# Substitutions in a minibinder directed at a Hyellaceae N-acetyltransferase domain

The target is an N-acetyltransferase domain-containing protein from Hyellaceae.

Target sequence: MDICAIAKLDLQVISQLYVSVFSSPPWNEDWEFTWAYERLNWIYQSQGFAGYIALDSKQILGAIMGHFVPFKGKKGFEIVEFLVAANYQNQGIGKKLLTQLELNLKQDNYDYIWLLTAKDSSAESFYCQRNYQRDCKIVLLNKEL

Starting binder sequence: GEERREKLQAMIDEIKAELREEGYDSEEELQELEDAIFEYFDAYGKGVALFPVENDDGELKAVKVDLDELDQ

Predicted structure:
């Protein structure tokens, strides 16, 4: 299994994986390919994009991607999407993807990483085991327009 | 090999013709679609894949390509 930087060609394959993952349990979200592709292409085109795929036998098993965010003279990175194919979860793929991203960001003198994830989820536990900390001073607020 | 590649070209030509009839007729977008399909074929070789194509109004459509049909 190899960890490779995301290329433009990979986006349509990652988008298909995205629909498969998030349309299935536990998310059961209503995704279409063109919506997923539009979202992932937007991330790919963002300033300071970085992203990696886990590849095995010409099959993409997972992806992590995000972008640079400046804040108070520091280099931040937001993980925007992170997914692993359902049949391949709990096999260390997520750890390899995150480790590769963190190593490259550290080499590029990034100061910190942040992300949004489901509260009290296995995803939150995954990050906390790797020394990510919940920021209790920030909330996400929404308003439908 | 080369036989599969020729069959793929014929399939792509039919897809482009259908897209033109549906208003997806930018030759630049159609060439990018063809290039992406061949890049996928060279990288993955089999299976079903989806590809985006855009019309002049910015509307995206998914194009389905089943590479396993090349073996029939």
């Amino acid at each position: 299994m190899d960890i490779c930087a995301i290329a433009k060609l990979d986006l349509q394959v990652i988008s298909q994986l995205y629909v498969s993952v998030f349309s299935s349990p536990p998310w059961n979200e209503d995704w279409e390919f063109t919506w997923a592709y539009e979202r992932l292409n937007w991330i790919y085109q963002s300033q300071g994009f970085a992203g990696y795929i886990a590849l095995d036998s010409k099959q993409i098993l997972g992806a992590i991607m995000g972008h640079f965010v400046p804040f108070k003279g520091k280099k931040g990175f937001e993980i925007v999407e992170f997914l692993v194919a359902a049949n391949y979860q709990n096999q260390g793929i997520g750890k390899k993807l995150l480790t590769q991203l963190e190593l490259n960001l550290k080499q590029d003198n990034y100061d910190y990483i942040w992300l949004l994830t489901a509260k009290d989820s296995s995803a939150e536990s995954f990050y906390c085991q790797r020394n990510y900390q919940r920021d209790c001073k920030i909330v996400l607020l929404n308003k439908e327009l | 090999g080369e036989e599969r590649r020729e069959k793929l070209q014929a399939m792509i030509d039919e897809i482009k013709a259908e897209l033109r009839e549906e208003g997806y007729d930018s030759e630049e977008e159609l060439q990018e679609l063809e290039d992406a399909i061949f890049e996928y074929f060279d990288a993955y070789g089999k299976g079903v894949a989806l590809f985006p194509v855009e019309n002049d109004d910015g509307e995206l459509k998914a194009v389905k390509v089943d590479l396993d049909e090349l073996d029939q």

The structures and effects described here are computed predictions, and none has been verified by measurement.

Mutant 1. The binder's tyrosine 44 is changed to leucine, and the predicted verdict is neutral. The substitution replaces an aromatic ring and its hydroxyl with a smaller aliphatic group in the binder's second helix. Neither the starting design nor the mutant adopts a reliable position on the target, so there are no dependable contacts to compare. The starting design remains the parent sequence.

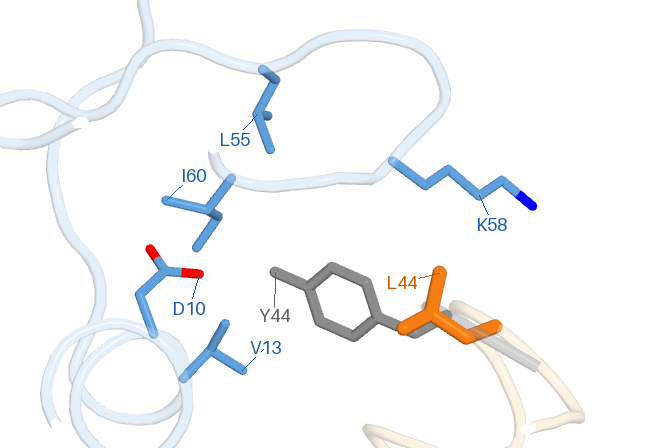
Tyrosine 44 to leucine near target Asp10, Val13 and Ile60, with the old side chain gray, the new one orange and target residues blue. The close-ups each come from a single predicted structure, whose polar contacts are dashed; a bond that most other predictions lack is treated as absent in the text.

Mutant 2. The modeled complex suggests that phenylalanine 51 to leucine loosens binding relative to the parent sequence. Position 51 lies in the binder's first strand, where leucine stays hydrophobic but gives up the flat aromatic face. The ring may serve the fold or the interface, but with both complexes uncertain, contacts cannot tell us which. Phe51 is retained.

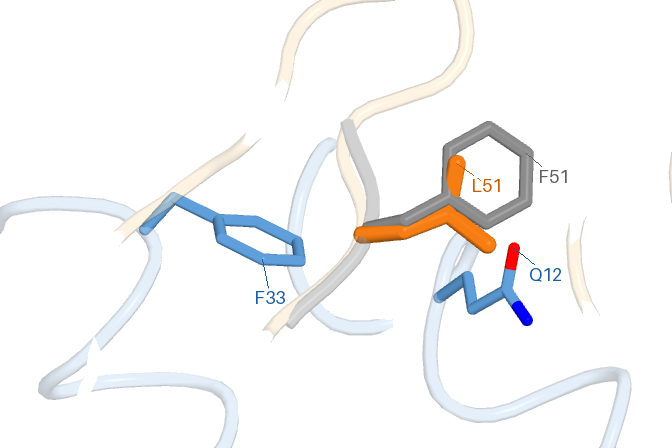
Phenylalanine 51 to leucine, shown with target Gln12 and Phe33.

Mutant 3. For lysine 61 to leucine, the predicted result is binding on a par with the parent sequence. This substitution removes a positive charge from the binder's second strand and puts a nonpolar group in its place. The binder still finds no well-defined site, and the substitution is not kept.

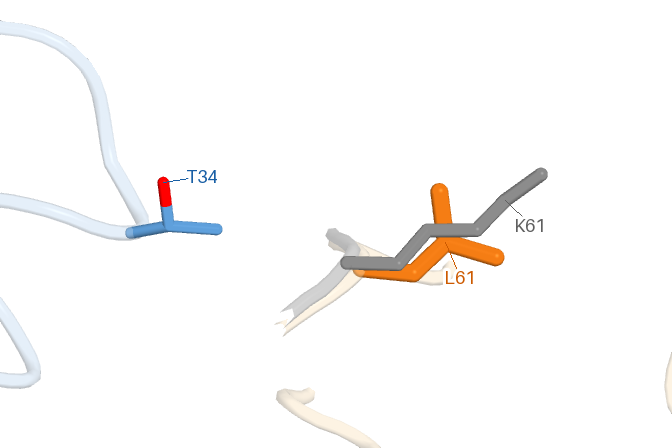
Lysine 61 to leucine, shown with target Thr34.

Mutant 4. With tyrosine 40 to tryptophan and phenylalanine 51 to valine, the predicted interaction loses strength against the parent sequence. An aromatic side chain in the second helix grows, while one in the first strand gives way to a small branched group. Docking is uncertain before and after, and the loss cannot be divided between the substitutions. Both are discarded.

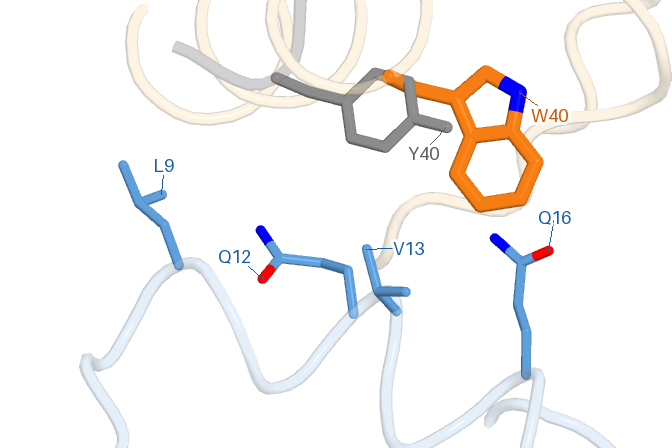
Tyrosine 40 to tryptophan, shown with target Leu9, Gln12, Val13 and Gln16.

Mutant 5. When glutamate 39 to tyrosine and phenylalanine 51 to arginine are modeled together, the complex is destabilized. The second helix exchanges an acid for a ring, and the first strand exchanges a ring for a positive charge. As in mutants 2 and 4, a loss accompanies the removal of Phe51, though no trustworthy contacts explain it and Tyr39 may contribute. The parent sequence stands.

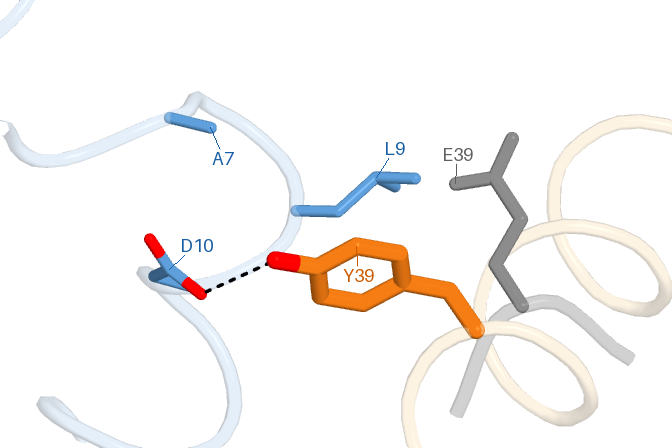
Glutamate 39 to tyrosine, shown with target Ala7, Leu9 and Asp10.

Mutant 6. After proline 52 to methionine and alanine 62 to tyrosine, the modeled interface is plausibly less stable than that of the parent sequence. Each of the binder's strands receives a larger side chain. The added bulk may be hard to accommodate, but the mutant's placement is too uncertain to show this or to single out either substitution. Neither is carried forward.

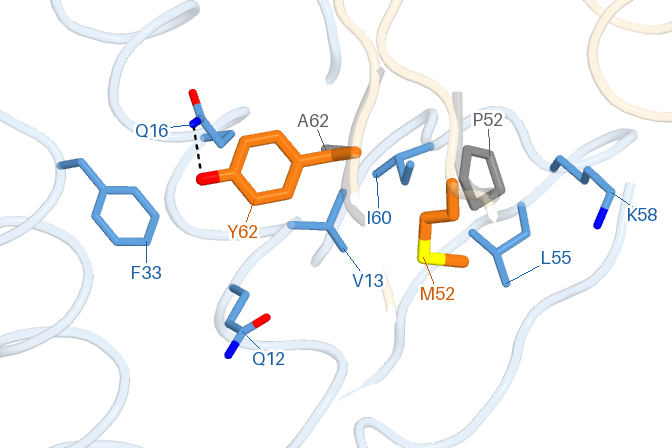
Proline 52 to methionine and alanine 62 to tyrosine, with the old binder laid onto the new pose near target Gln12, Val13, Gln16 and Phe33.

Mutant 7. Glutamate 39 to aspartate, tyrosine 40 to leucine and lysine 61 to phenylalanine are assessed together, and the predicted verdict is a loss. The second helix gets a shorter acid and loses a ring, while the second strand trades a charge for a ring. Again no dependable binding mode emerges, so the cause is unresolved and the parent sequence is unchanged.

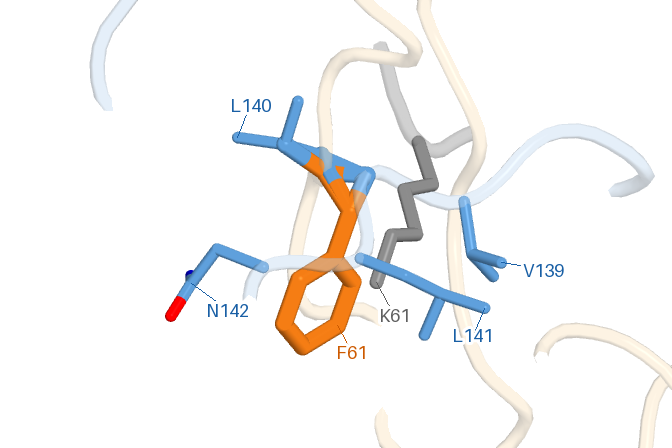
Lysine 61 to phenylalanine, with the old binder laid onto the new pose near target Val139, Leu140, Leu141 and Asn142.

Mutant 8. The model suggests that lysine 16 to phenylalanine, glutamate 34 to alanine and leucine 50 to glutamate together leave binding about the same. This mutant does, however, take up a definite position. Binder Glu50, in the first strand, forms a backbone hydrogen bond to target Gln16 and lies against that residue and target Phe33. Binder Phe16 and Ala34, in the first and second helices, make no lasting contact with the target. A better-defined complex is not necessarily a stronger one, and the substitutions are not adopted.

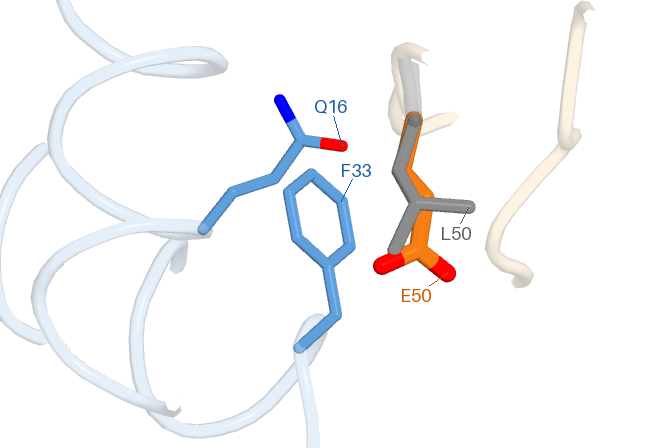
Leucine 50 to glutamate, shown with target Gln16 and Phe33.

Mutant 9. For proline 52 to alanine, the predicted result is a large gain in binding over the parent sequence. Where the starting design had no settled position, binder Ala52 makes a backbone hydrogen bond to target Gln12 and rests against target Phe33 and Tyr37. Proline has no backbone amide hydrogen and constrains a strand's geometry, so alanine probably frees the first strand to meet the target, with a methyl group small enough to fit beside the rings. Removing proline did not suffice in mutant 6, where Met52, Tyr62 or both may have been too bulky. This mutant becomes the parent sequence.

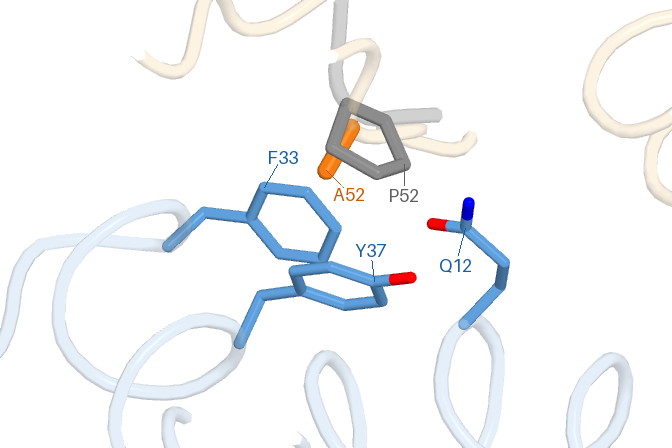
Proline 52 to alanine, shown with target Gln12, Phe33 and Tyr37.

Mutant 10. With aspartate 35 to glycine, the predicted interaction loses strength against the new parent sequence. Binder Asp35, in the second helix, lies against target Leu9, whereas glycine only grazes it. Even a charged residue can offer packing surface through its carbon atoms. Glycine removes that surface and also tends to weaken helices, and either effect could account for the loss. Asp35 stays.

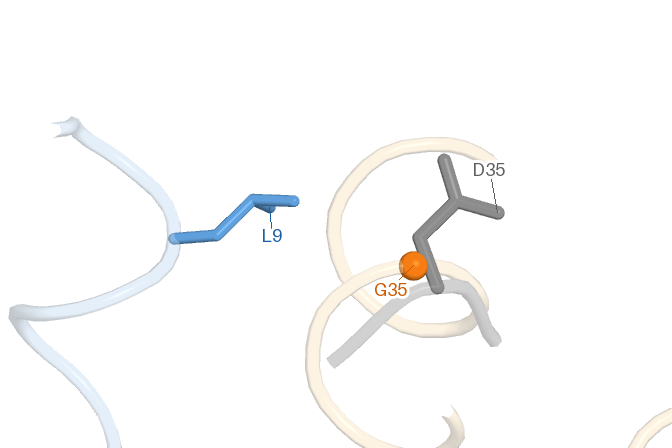
Aspartate 35 to glycine, shown with target Leu9.

Mutant 11. When leucine 50 to glutamate is modeled alone, the stability of the complex is essentially unaffected. Either residue makes the backbone hydrogen bond to target Gln16 and sits against target Phe33. Elsewhere, binder Tyr44 gains a contact with target Val13, without evident benefit. Position 50 probably tolerates so different a side chain because its hydrogen bond uses the main chain, and because glutamate's methylene groups can still touch the ring. The parent sequence keeps Leu50.

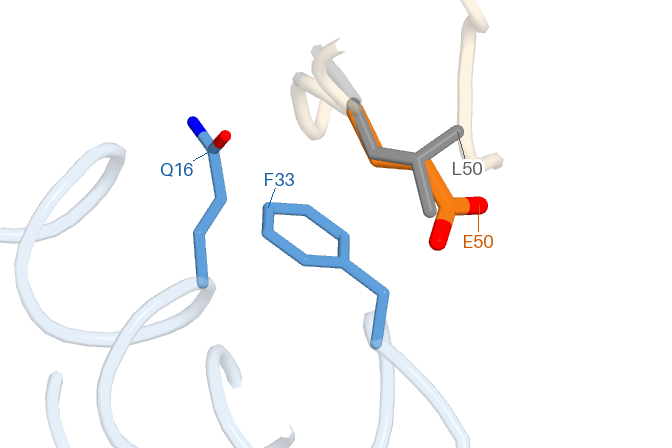
Leucine 50 to glutamate, shown with target Gln16 and Phe33.

Mutant 12. After glutamate 32 to arginine and phenylalanine 51 to valine, the modeled interface is plausibly less stable. Binder Glu32, in the second helix, forms a salt bridge with target Lys8. Arginine still touches that lysine but brings a like charge close to it. Binder Val51 keeps the contact that Phe51 makes with target Gln12, and binder Ala36 and Glu39 come to rest on target Leu9. Replacing attraction with repulsion is a likely cause of the loss, although the smaller side chain at 51 may share the blame. Both substitutions are dropped.

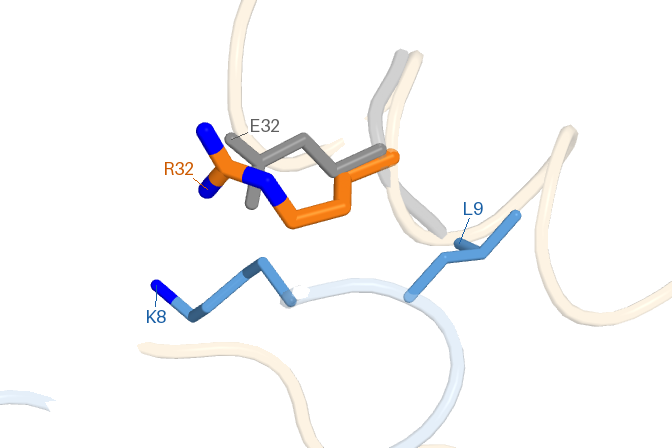
Glutamate 32 to arginine, shown with target Lys8 and Leu9.

Mutant 13. Glutamate 32 to methionine, tyrosine 44 to arginine and phenylalanine 51 to leucine are assessed together, and the predicted verdict is a large loss. In the parent sequence, binder Glu32 pairs with target Lys8 and binder Phe51 lies against target Gln12. Binder Tyr44 leans on target Gln59 and hydrogen-bonds to the backbone of target Ile60. The mutant no longer docks reliably at all. Disturbing separate anchors at once probably explains this, but their individual shares are unknown. The parent sequence stands.

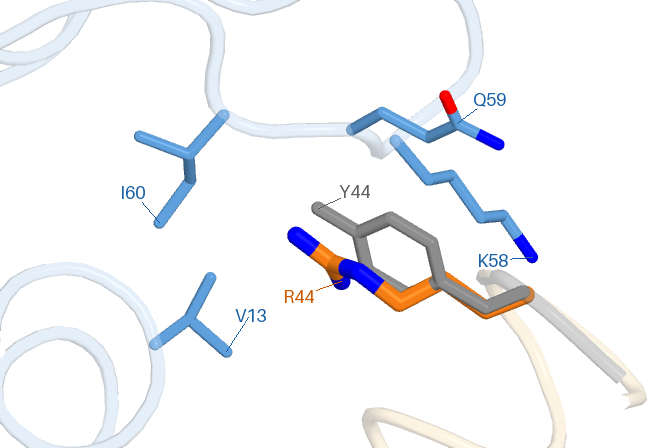
Tyrosine 44 to arginine, with the mutant laid onto the earlier design's pose near target Val13, Lys58, Gln59 and Ile60.

Mutant 14. The modeled complex suggests that glutamate 32 to glutamine with tyrosine 40 to phenylalanine greatly loosens binding. Uncharged Gln32 cannot make the salt bridge and only brushes target Lys8 and Leu9. Binder Tyr40 lightly touches target Val13 and Gln16, while Phe40, lacking the hydroxyl, holds no steady contact. Binder Ala36 and Glu39 gain contact with target Leu9, but the hydrogen bonds from binder Ala43 to target Gln59 and from binder Tyr44 to target Ile60 disappear. These two conservative-looking substitutions seem to shift the second helix, though which matters more is unclear. Neither is kept.

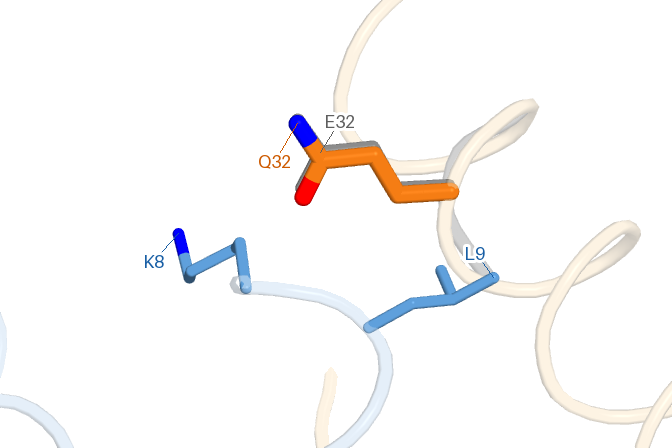
Glutamate 32 to glutamine, shown with target Lys8 and Leu9.

Mutant 15. For phenylalanine 51 to tyrosine with leucine 60 to aspartate, the predicted result is a large loss of binding relative to the parent sequence. Binder Leu60, in the second strand, nestles against target Thr34, Tyr37 and Glu38, and binder Phe51 against target Gln12. The mutant has no dependable placement. Aspartate would remove nonpolar surface and bring a negative charge near target Glu38, which is a reasonable explanation, but an effect of the new hydroxyl at 51 cannot be excluded. The mutant is set aside.

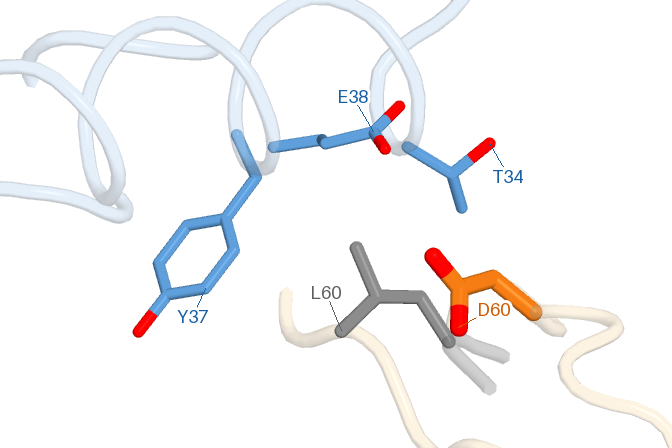
Leucine 60 to aspartate, shown with target Thr34, Tyr37 and Glu38.

Mutant 16. With methionine 11 to glutamate, glutamate 39 to asparagine and leucine 50 to glutamate, the predicted interaction gains strength over the parent sequence. Binder Glu39 sits near the like charge of target Asp10, whereas neutral Asn39 just grazes target Leu9. Position 11, in the first helix, makes no lasting target contact before or after. Binder Glu50 preserves the backbone hydrogen bond to target Gln16 and the contact with target Phe33, although binder Ala52 loses touch with that ring. Since Glu50 alone was neutral in mutant 11, relief of repulsion at 39 is the likeliest explanation, but an indirect effect of Glu11 remains possible. All three substitutions enter the parent sequence.

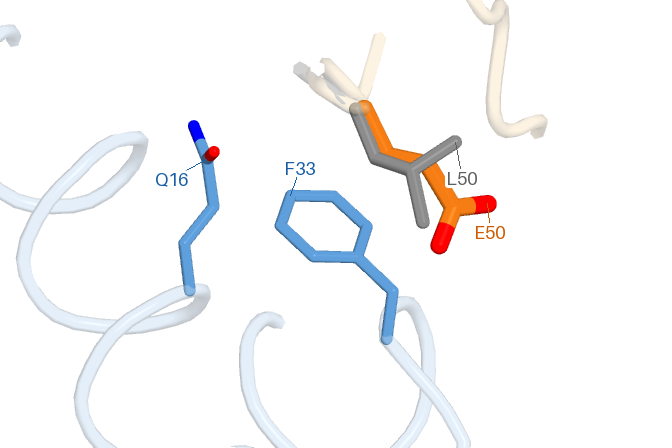
Leucine 50 to glutamate, shown with target Gln16 and Phe33.

Mutant 17. When aspartate 56 to glutamate and leucine 60 to isoleucine are modeled together, the complex is stabilized. Position 56 lies in a binder loop and holds no steady target contact with either acid. In the current parent sequence, binder Leu60 touches target Tyr37 and Glu38, and isoleucine reaches target Thr34 as well. Binder Tyr40 now lies against target Gln16, and binder Ala52 and Ala62 against target Phe33. Isoleucine is nonpolar and its branched shape suits strands, so it may seat this part of the binder more closely, though its effect is not separated from that of Glu56. Both substitutions are kept.

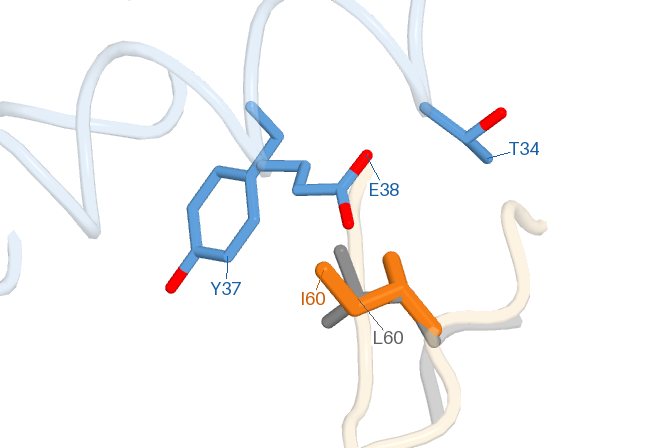
Leucine 60 to isoleucine, shown with target Thr34, Tyr37 and Glu38.

Mutant 17 is the best design overall, with a confidently modeled interface and far better predicted binding than the starting design. It carries Glu11, Asn39, Glu50, Ala52, Glu56 and Ile60.

Final binder sequence: GEERREKLQAEIDEIKAELREEGYDSEEELQELEDAIFNYFDAYGKGVAEFAVENEDGEIKAVKVDLDELDQ

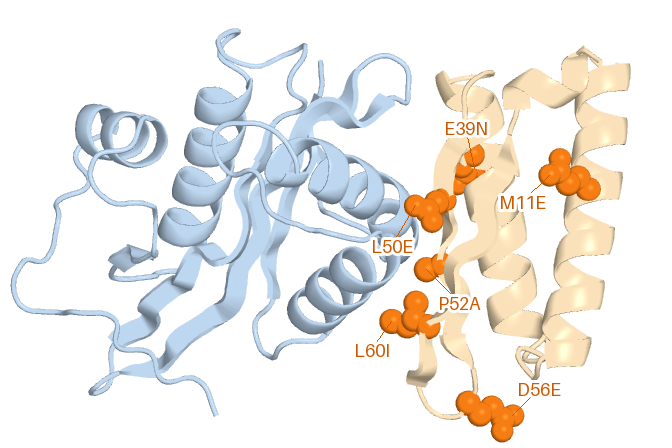
The whole final complex, with the target pale blue, the binder pale orange and the side chains that differ from the start as orange spheres.

The predictions favor a binder whose first strand runs close to the target's helical surface, with backbone hydrogen bonds from binder position 52 to target Gln12 and from position 50 to target Gln16. Alanine at 52, beside target Phe33 and Tyr37, is the best-supported choice, and position 50 accepts leucine or glutamate. Between them, phenylalanine at 51 rests on target Gln12, and every mutant replacing it fares worse, although most carry other substitutions too. In the second strand, the models favor a branched nonpolar residue at 60, against target Thr34, Tyr37 and Glu38, and retain a small alanine at 62 beside target Phe33.

Along the binder's second helix, the favored arrangement has an acid at 32 to pair with target Lys8, Asp35 and Ala36 against target Leu9, and a neutral residue at 39 near target Asp10. Binder Tyr40 meets target Gln16, while binder Ala43 and Tyr44 hydrogen-bond to the target strand at Gln59 and Ile60. The predictions argue against proline at 52 and glycine at 35. Less firmly, because the evidence comes from combined substitutions, they discourage bulky residues at 52 and 62 together, loss of the acid at 32, and like charges facing target Lys8, Asp10 or Glu38.